Reading the interface of a minibinder against a Bacteroidales aspartic protease

An aspartic protease presents a mixed chemical problem. Acidic side chains and exposed backbone groups need polar partners when water is displaced, while the hydrophobic patches beside them call for nonpolar side chains of matching shape. Here a 65-residue minibinder faces such a surface on a Clan AA aspartic protease from Bacteroidales. Binding has not been measured, and every structure and outcome described is a computed prediction.

Target sequence: MGMTKSVKFKIVDFSEDGYHWLIECHLNGNGFYLVLDTGASRTVIDKNILGDIELEQHPNSLVLGFNSQTDSVSTATLKSFYIGNVEINNFQVAVSDLSFLSSSYYEISGVKIGGVLGCDFLMNYVTSINIKRQRINFKNIGE

Starting binder sequence: DENVIDLAPLRRAKTKAEYRRVLARLAAKQERFFGPGFGNYESNKNPLLRELNRIAFLFRQIDFD

This is the structural model for those sequences.
Amino acid sequence: MGMTKSVKFKIVDFSEDGYHWLIECHLNGNGFYLVLDTGASRTVIDKNILGDIELEQHPNSLVLGFNSQTDSVSTATLKSFYIGNVEINNFQVAVSDLSFLSSSYYEISGVKIGGVLGCDFLMNYVTSINIKRQRINFKNIGE
Amino acid sequence: DENVIDLAPLRRAKTKAEYRRVLARLAAKQERFFGPGFGNYESNKNPLLRELNRIAFLFRQIDFD
Repeated sequence: MGMTKSVKFKIVDFSEDGYHWLIECHLNGNGFYLVLDTGASRTVIDKNILGDIELEQHPNSLVLGFNSQTDSVSTATLKSFYIGNVEINNFQVAVSDLSFLSSSYYEISGVKIGGVLGCDFLMNYVTSINIKRQRINFKNIGE
Repeated sequence: DENVIDLAPLRRAKTKAEYRRVLARLAAKQERFFGPGFGNYESNKNPLLRELNRIAFLFRQIDFD
């Protein structure tokens, strides 16, 4: 027996600089938004919102990464993670220090972002995205 | 339906190459619906937003196993 759930995303309009699709999230009770990117293969979360969660190192996984300061990719497995009011268990994400990006984004938009939500999440949890209704439809829980 | 991004094709992909092609189609659909900027950061006029979108584009290239 399963229940179908959906979560709203909001659109931030940067005028001639385009639009971002934002999804409200919580991690350990702390609220932030993720930028939805259907072209991203991996979800990336700001290190600064993870608290004391243990990081896993992945040697030289990122060939086309940021700079010399990001030669390896850290990951974390999220606990108490919510997309809207939908709980997501044991979701593994890439981790990067996005504090400057988050601060800059907040100055422009008034919105706190914690990273990018990618297709690793969408493939596993989401059936469809309805653009006109601004909703993300989740797969049935328990099926 | 032009207002719906369907993720079933991703789950049905049989090869890594097919998976990548579906990803590209989904990204193109998202960008076309709401205009340029997220996937084409060089067209951003605000320098801070251009840098932000350039960094977001780099996240598209993160791949790990």

The binder meets the target with a short strand, three helices and their adjoining loops. Each variant is made from the best design so far, called the baseline, and compared with it. Mutated positions are always the binder's.

1. The mutations A to H at position 27 and N to H at position 44 give a variant predicted to match the baseline. In helix 2, H27 trades a backbone hydrogen bond to target T38 for one to the backbone of G39, and rests against both residues. In a loop, H44 keeps the hydrogen bond to the backbone of target D17 but loses the one to its side chain. Gains and losses may cancel, and neither mutation is kept.

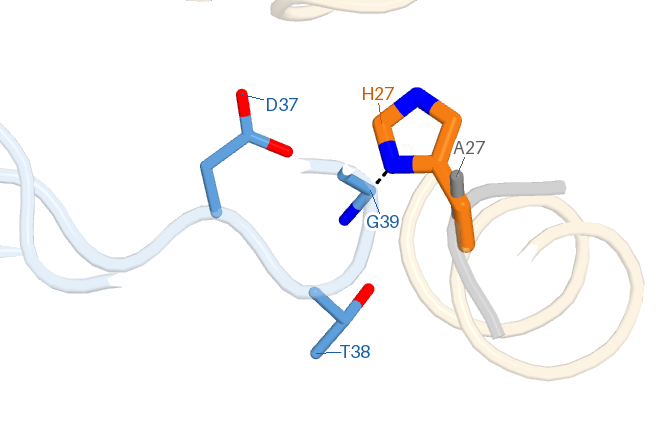
A to H at position 27, with the old side chain gray, the new one orange, and target D37, T38 and G39 blue. Each close-up shows one of several predicted models, with close polar atoms joined by dashes; only those that persist from model to model count as bonds in the text.

2. Changing L to I at position 23 may make the binder far more potent, according to the prediction. This helix 2 residue still touches target S41 and C119 and now reaches G39, whose backbone also gains a hydrogen bond from binder R60. Isoleucine branches closer to the backbone than leucine, which plausibly fits this target loop better. I23 is carried forward.

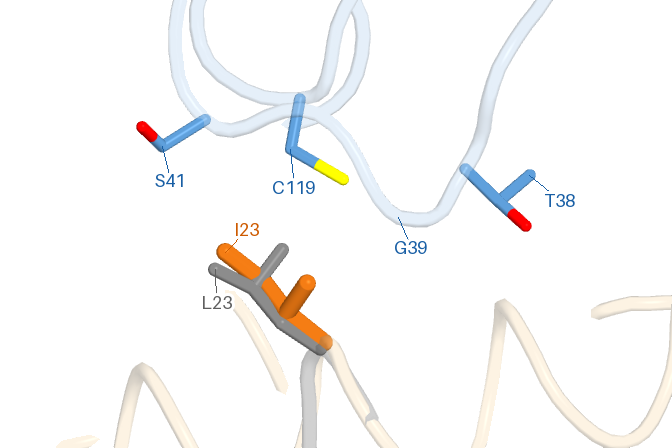
L to I at position 23, with target T38, G39, S41 and C119.

3. With F to W at position 59, the modelled binder appears to bind just as tightly. The larger ring in helix 3 stays against target V44 and extends to S96, while binder L52 and L58 lose contact with target I113 and V63, respectively. There seems to be room for the bulk but no reward, and the baseline stands.

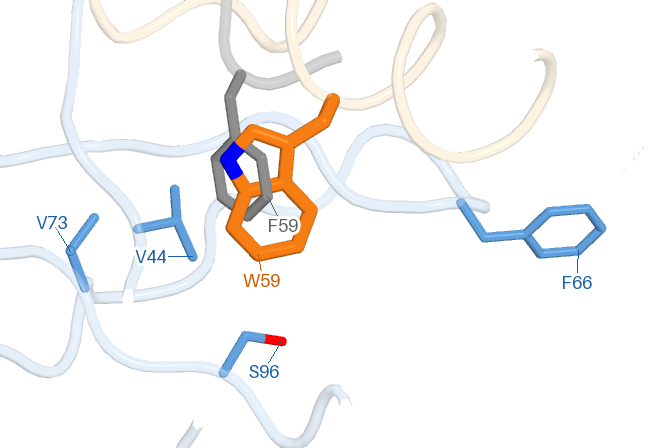
F to W at position 59, with target V44, F66, V73 and S96.

4. The pair Q to M at position 30 and L to N at position 48 is predicted to underperform the baseline by a wide margin. In helix 2, Q30 hydrogen bonds to the backbone of target L36 and T38 and to the T38 side chain. Methionine keeps the contact with target W21 but cannot replace those bonds. In helix 3, N48 loses leucine's contact with target I108. Stranded polar groups are a likely cost, although the mutations are not tested separately. Both are dropped.

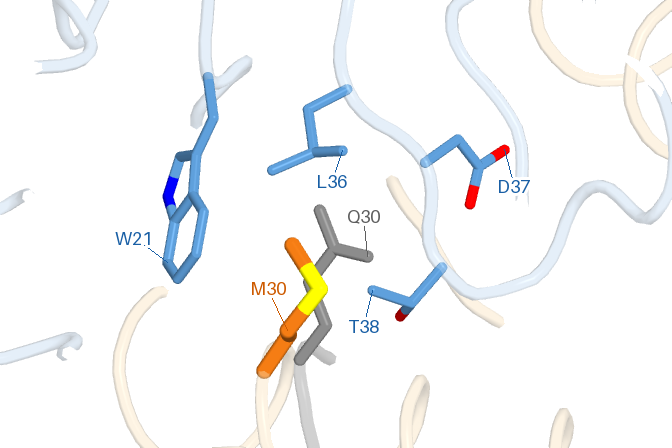
Q to M at position 30, with target W21, L36, D37 and T38.

5. Mutating R to F at position 60 is expected to leave the binder less potent. From helix 3, arginine forms a salt bridge with target D37, hydrogen bonds to the G39 backbone and lies against G39 and A40. Phenylalanine offers only a backbone hydrogen bond to target S41. The aspartate probably favors a positive partner, and R60 stays.

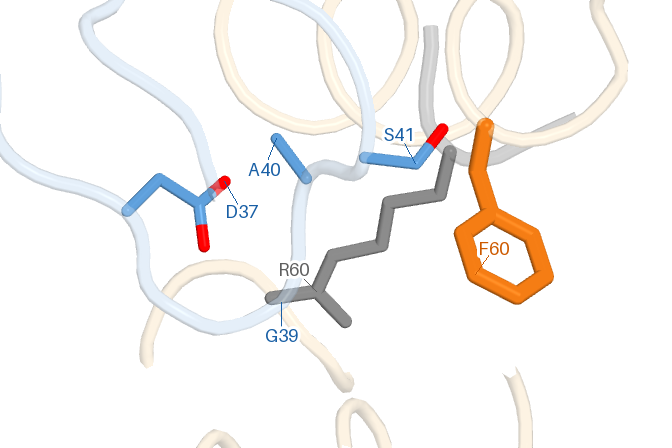
R to F at position 60, with target D37, G39, A40 and S41.

6. With N to D at position 3 and F to Y at position 38, predicted binding is about as tight as before. Both sit in loops. D3 preserves the backbone pairing with target I131 and the contact with K132. Y38 gains a hydrogen bond to target D37 but leaves H20 and V35, perhaps an even exchange. Neither is adopted.

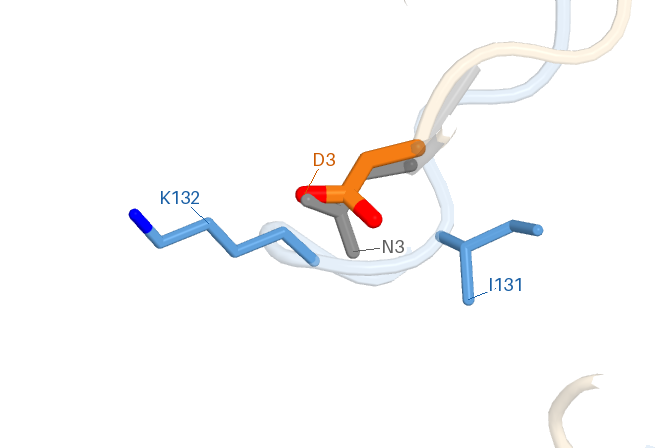
N to D at position 3, with target I131 and K132.

7. The mutation L to G at position 48 matches the baseline in the prediction. Leucine lies against target S104 and I108, whereas glycine only grazes that target helix. Binder N46 picks up target I108, and binder E51 meets target F100 and L101, so the neighbors may compensate. The baseline retains L48.

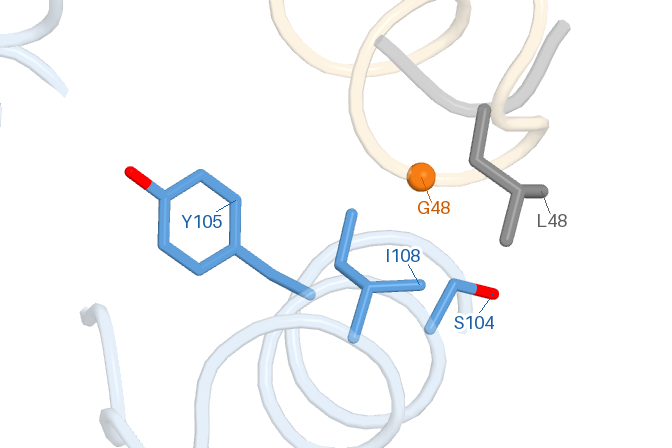
L to G at position 48, with target S104, Y105 and I108.

8. Changing I to S at position 5 lowers the binder's predicted potency. The binder's strand still pairs with the backbone of target I129, but serine loses isoleucine's contacts with target W21 and I131. This suggests that hydrophobic cover matters in addition to strand pairing. I5 is retained.

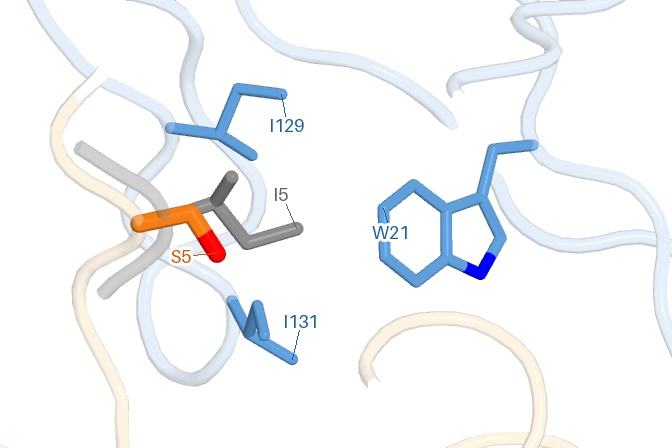
I to S at position 5, with target W21, I129 and I131.

9. With A to L at position 56, the modelled binder appears to bind far more tightly. Local contacts do not explain this: alanine in helix 3 sits against target V116, while leucine only brushes H20, D37 and V116. Farther away, binder F34 and G35 gain backbone hydrogen bonds to target W21 and Y19, respectively, so the binder may settle differently. L56 joins the baseline.

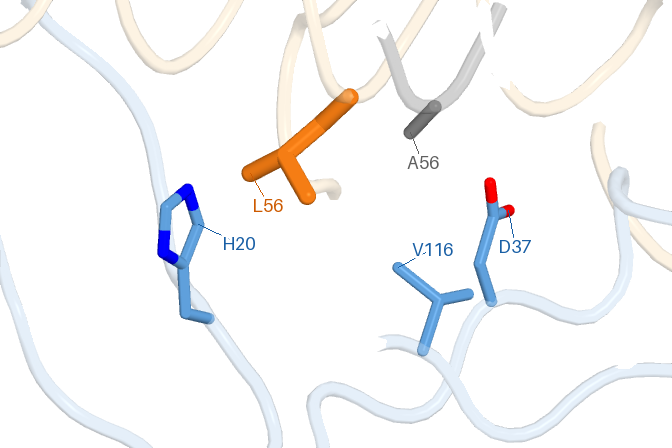
A to L at position 56, with target H20, D37 and V116.

10. The mutation F to A at position 34 is computed to stand level with the baseline. The ring in this loop touches target I11, Y19, W21 and I131. Alanine stays against W21 and pairs with the backbone of target Y19, taking over that role from binder G35. Binder F33 also reaches target W21, possibly making up for the missing ring. The mutation is not kept.

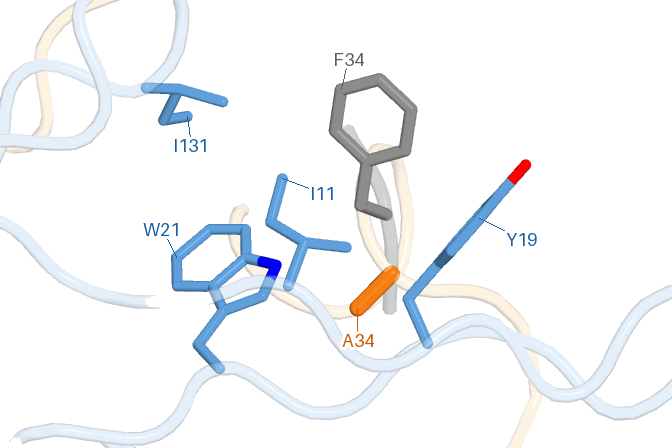
F to A at position 34, with target I11, Y19, W21 and I131.

11. Together, L to T at position 10 and A to K at position 27 are predicted to make the binder far less potent. In helix 1, L10 covers target C119 and M123, whereas the smaller, more polar threonine hardly reaches M123. K27 touches target G39 but loses the backbone hydrogen bond to T38. H27 loses that bond too in variant 1, without a net penalty, which casts suspicion on position 10 without clearing lysine. Both are discarded.

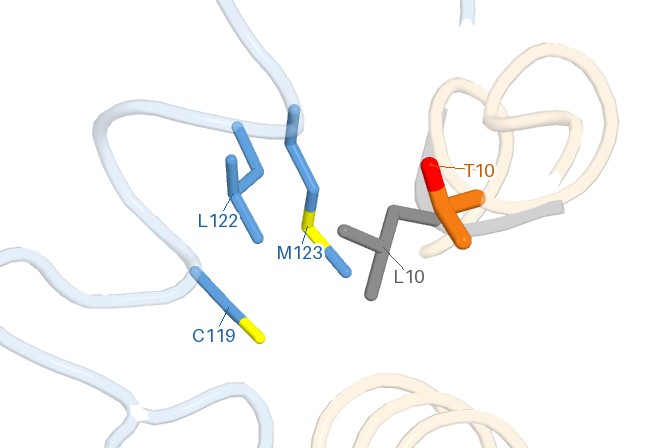
L to T at position 10, with target C119, L122 and M123.

12. With F to Q at position 34 and I to Q at position 55, the binder appears to hold on just as tightly in the model. Like alanine, Q34 pairs with the backbone of target Y19, and it stays against Y19 and W21 while giving up I11 and I131. In helix 3, Q55 keeps target L101 but loses F66. These polar replacements seem tolerated together, and the baseline is unchanged.

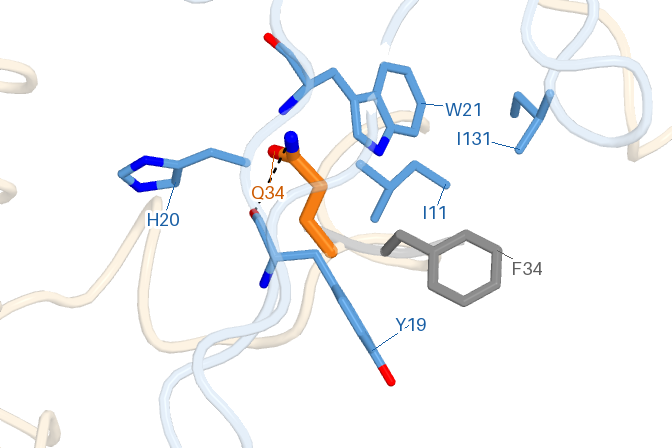
F to Q at position 34, with target I11, Y19, H20, W21 and I131.

13. The pair F to L at position 34 and F to L at position 59 is predicted to outperform the baseline. L34 lies against target Y19 and W21 and makes the same backbone pairing as alanine and glutamine, so that bond alone is an unlikely explanation. L59 keeps target L98 but loses V44, F66 and V116, which F59 touches in the current baseline. The contacts leave the gain unexplained, and neither mutation can take sole credit. Both are carried forward.

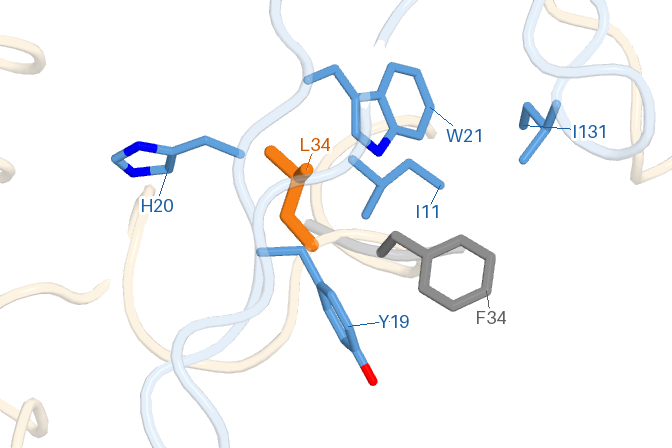
F to L at position 34, with target I11, Y19, H20, W21 and I131.

14. Mutating L to M at position 7 and L to A at position 52 is expected to leave the binder equally potent. In helix 1, M7 preserves the backbone pairing with target T127 and the contacts with L122 and V126. In helix 3, A52 largely withdraws from target L101, S104, Y105 and I108. That patch may contribute little, unless methionine offsets its loss. Neither is kept.

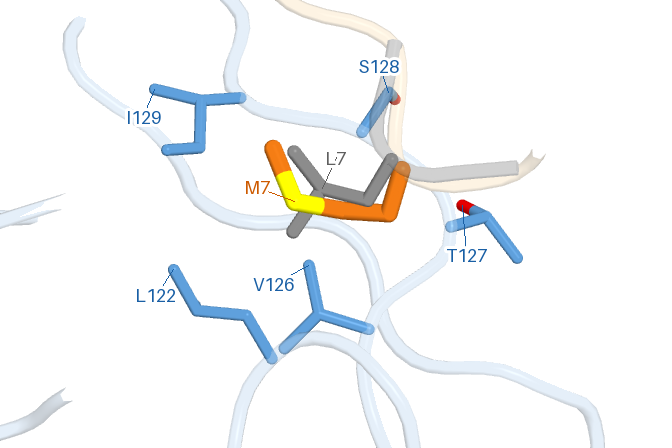
L to M at position 7, with target L122, V126, T127, S128 and I129.

15. With L to F at position 56, computed binding stays about as tight. Leucine in this baseline rests on target L101, and phenylalanine adds H20, V35, Y105, I113 and V116. The contacts do not show why filling this largely hydrophobic space brings no benefit, a reminder that touching more of the target need not improve a design. L56 remains.

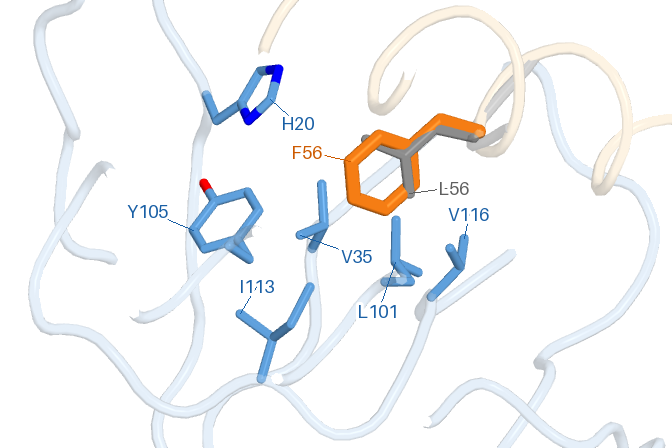
L to F at position 56, with target H20, V35, L101, Y105, I113 and V116.

16. The combination of Y to R at position 19 and N to A at position 44 is predicted to match the baseline. In helix 2, arginine leans on target M123 just as tyrosine does, and A44 preserves asparagine's contact with target D17. Neither contact seems to demand a particular chemistry. The baseline stands.

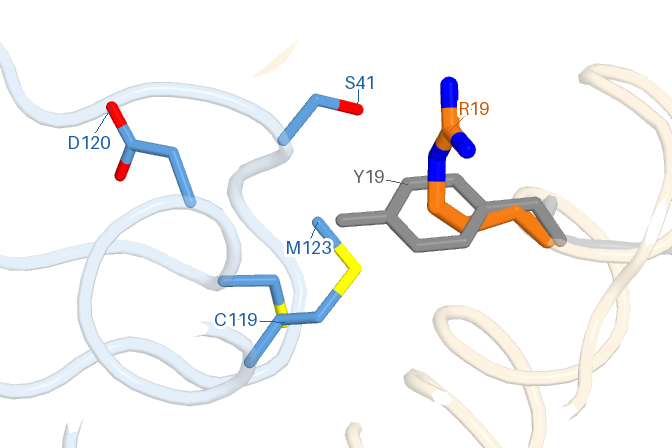
Y to R at binder position 19, with target S41, C119, D120 and M123.

17. Changing L to M at position 59 and R to I at position 60 may make the binder less potent, the prediction suggests. M59 touches target G39 in place of L98. I60 gains backbone hydrogen bonds with target G39 and S41 and contacts with F66 and V116, but forfeits the D37 salt bridge. Binder F38 also loses target H20, V35 and D37. Loss of the charge would fit variant 5, although position 59 may contribute. Both mutations are dropped.

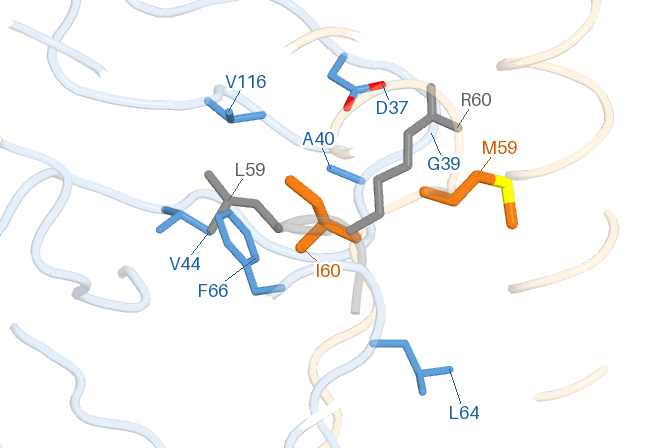
R to I at position 60 and L to M at position 59, with target D37, G39, A40, V44, L64, F66 and V116.

18. With L to V at position 48, the modelled binder appears to bind equally tightly. The contact shifts from target S104 to I108, a turn along the same helix. As with glycine, side chain size here seems to matter little, and L48 stays.

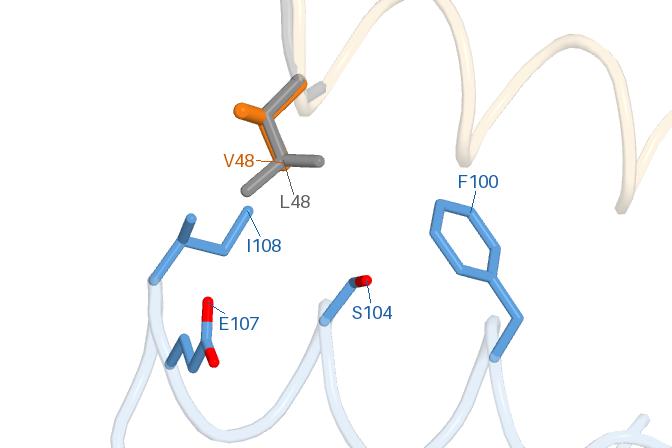
L to V at position 48, with target F100, S104, E107 and I108.

19. The mutation L to V at position 10 is predicted to underperform the baseline. Valine keeps target M123 but no longer reaches C119, and binder R11 loses its hydrogen bond to the target M123 backbone. Since valine is still hydrophobic, leucine's reach and shape probably matter, which also fits the threonine in variant 11. L10 is retained.

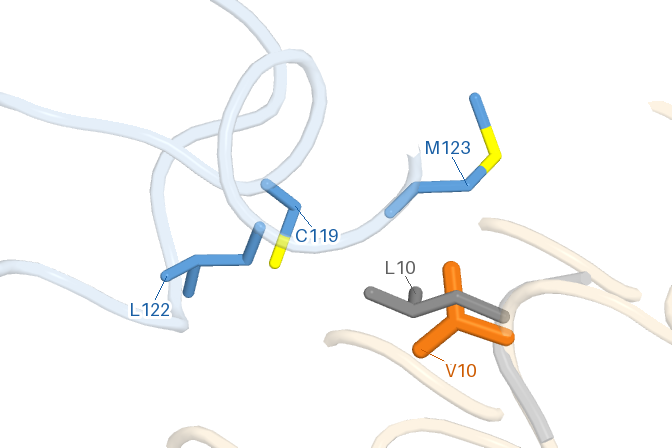
L to V at position 10, with target C119, L122 and M123.

The best design is variant 13, which carries L to I at position 23, F to L at position 34, A to L at position 56 and F to L at position 59. It is predicted to be far better than the start, and its interface is modelled with confidence.

Final binder sequence: DENVIDLAPLRRAKTKAEYRRVIARLAAKQERFLGPGFGNYESNKNPLLRELNRILFLLRQIDFD

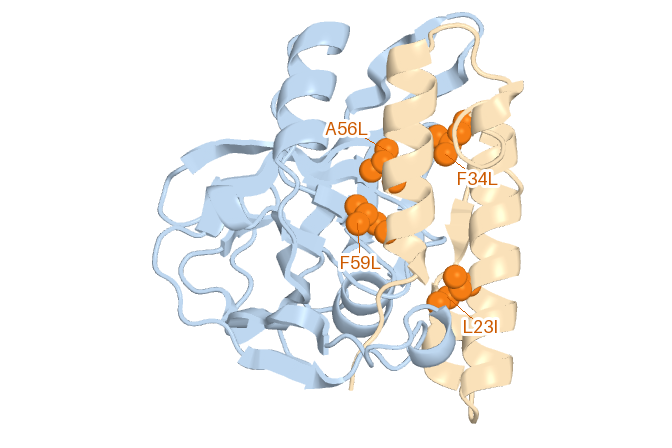
The final complex, with the target pale blue, the binder pale orange, and side chains that differ from the start as orange spheres.

The predictions favor well-fitted aliphatic side chains around a polar center. Single mutations support isoleucine at position 5 against target W21 and I131, leucine at 10 across target C119 and M123, and isoleucine at 23 beside target G39, S41 and C119. At 56, leucine is favored over alanine, and phenylalanine adds nothing further. Leucines at 34 and 59 are favored as a pair.

At the polar center, the predictions favor arginine at 60 opposite target D37 and, less certainly, glutamine at 30 to hydrogen bond with target L36 and T38. Binder positions 44 and 48 look more forgiving. The changes to avoid are a small polar residue at 5, a shorter side chain at 10, a hydrophobic replacement at 60 and probably the loss of side chain hydrogen bonding at 30.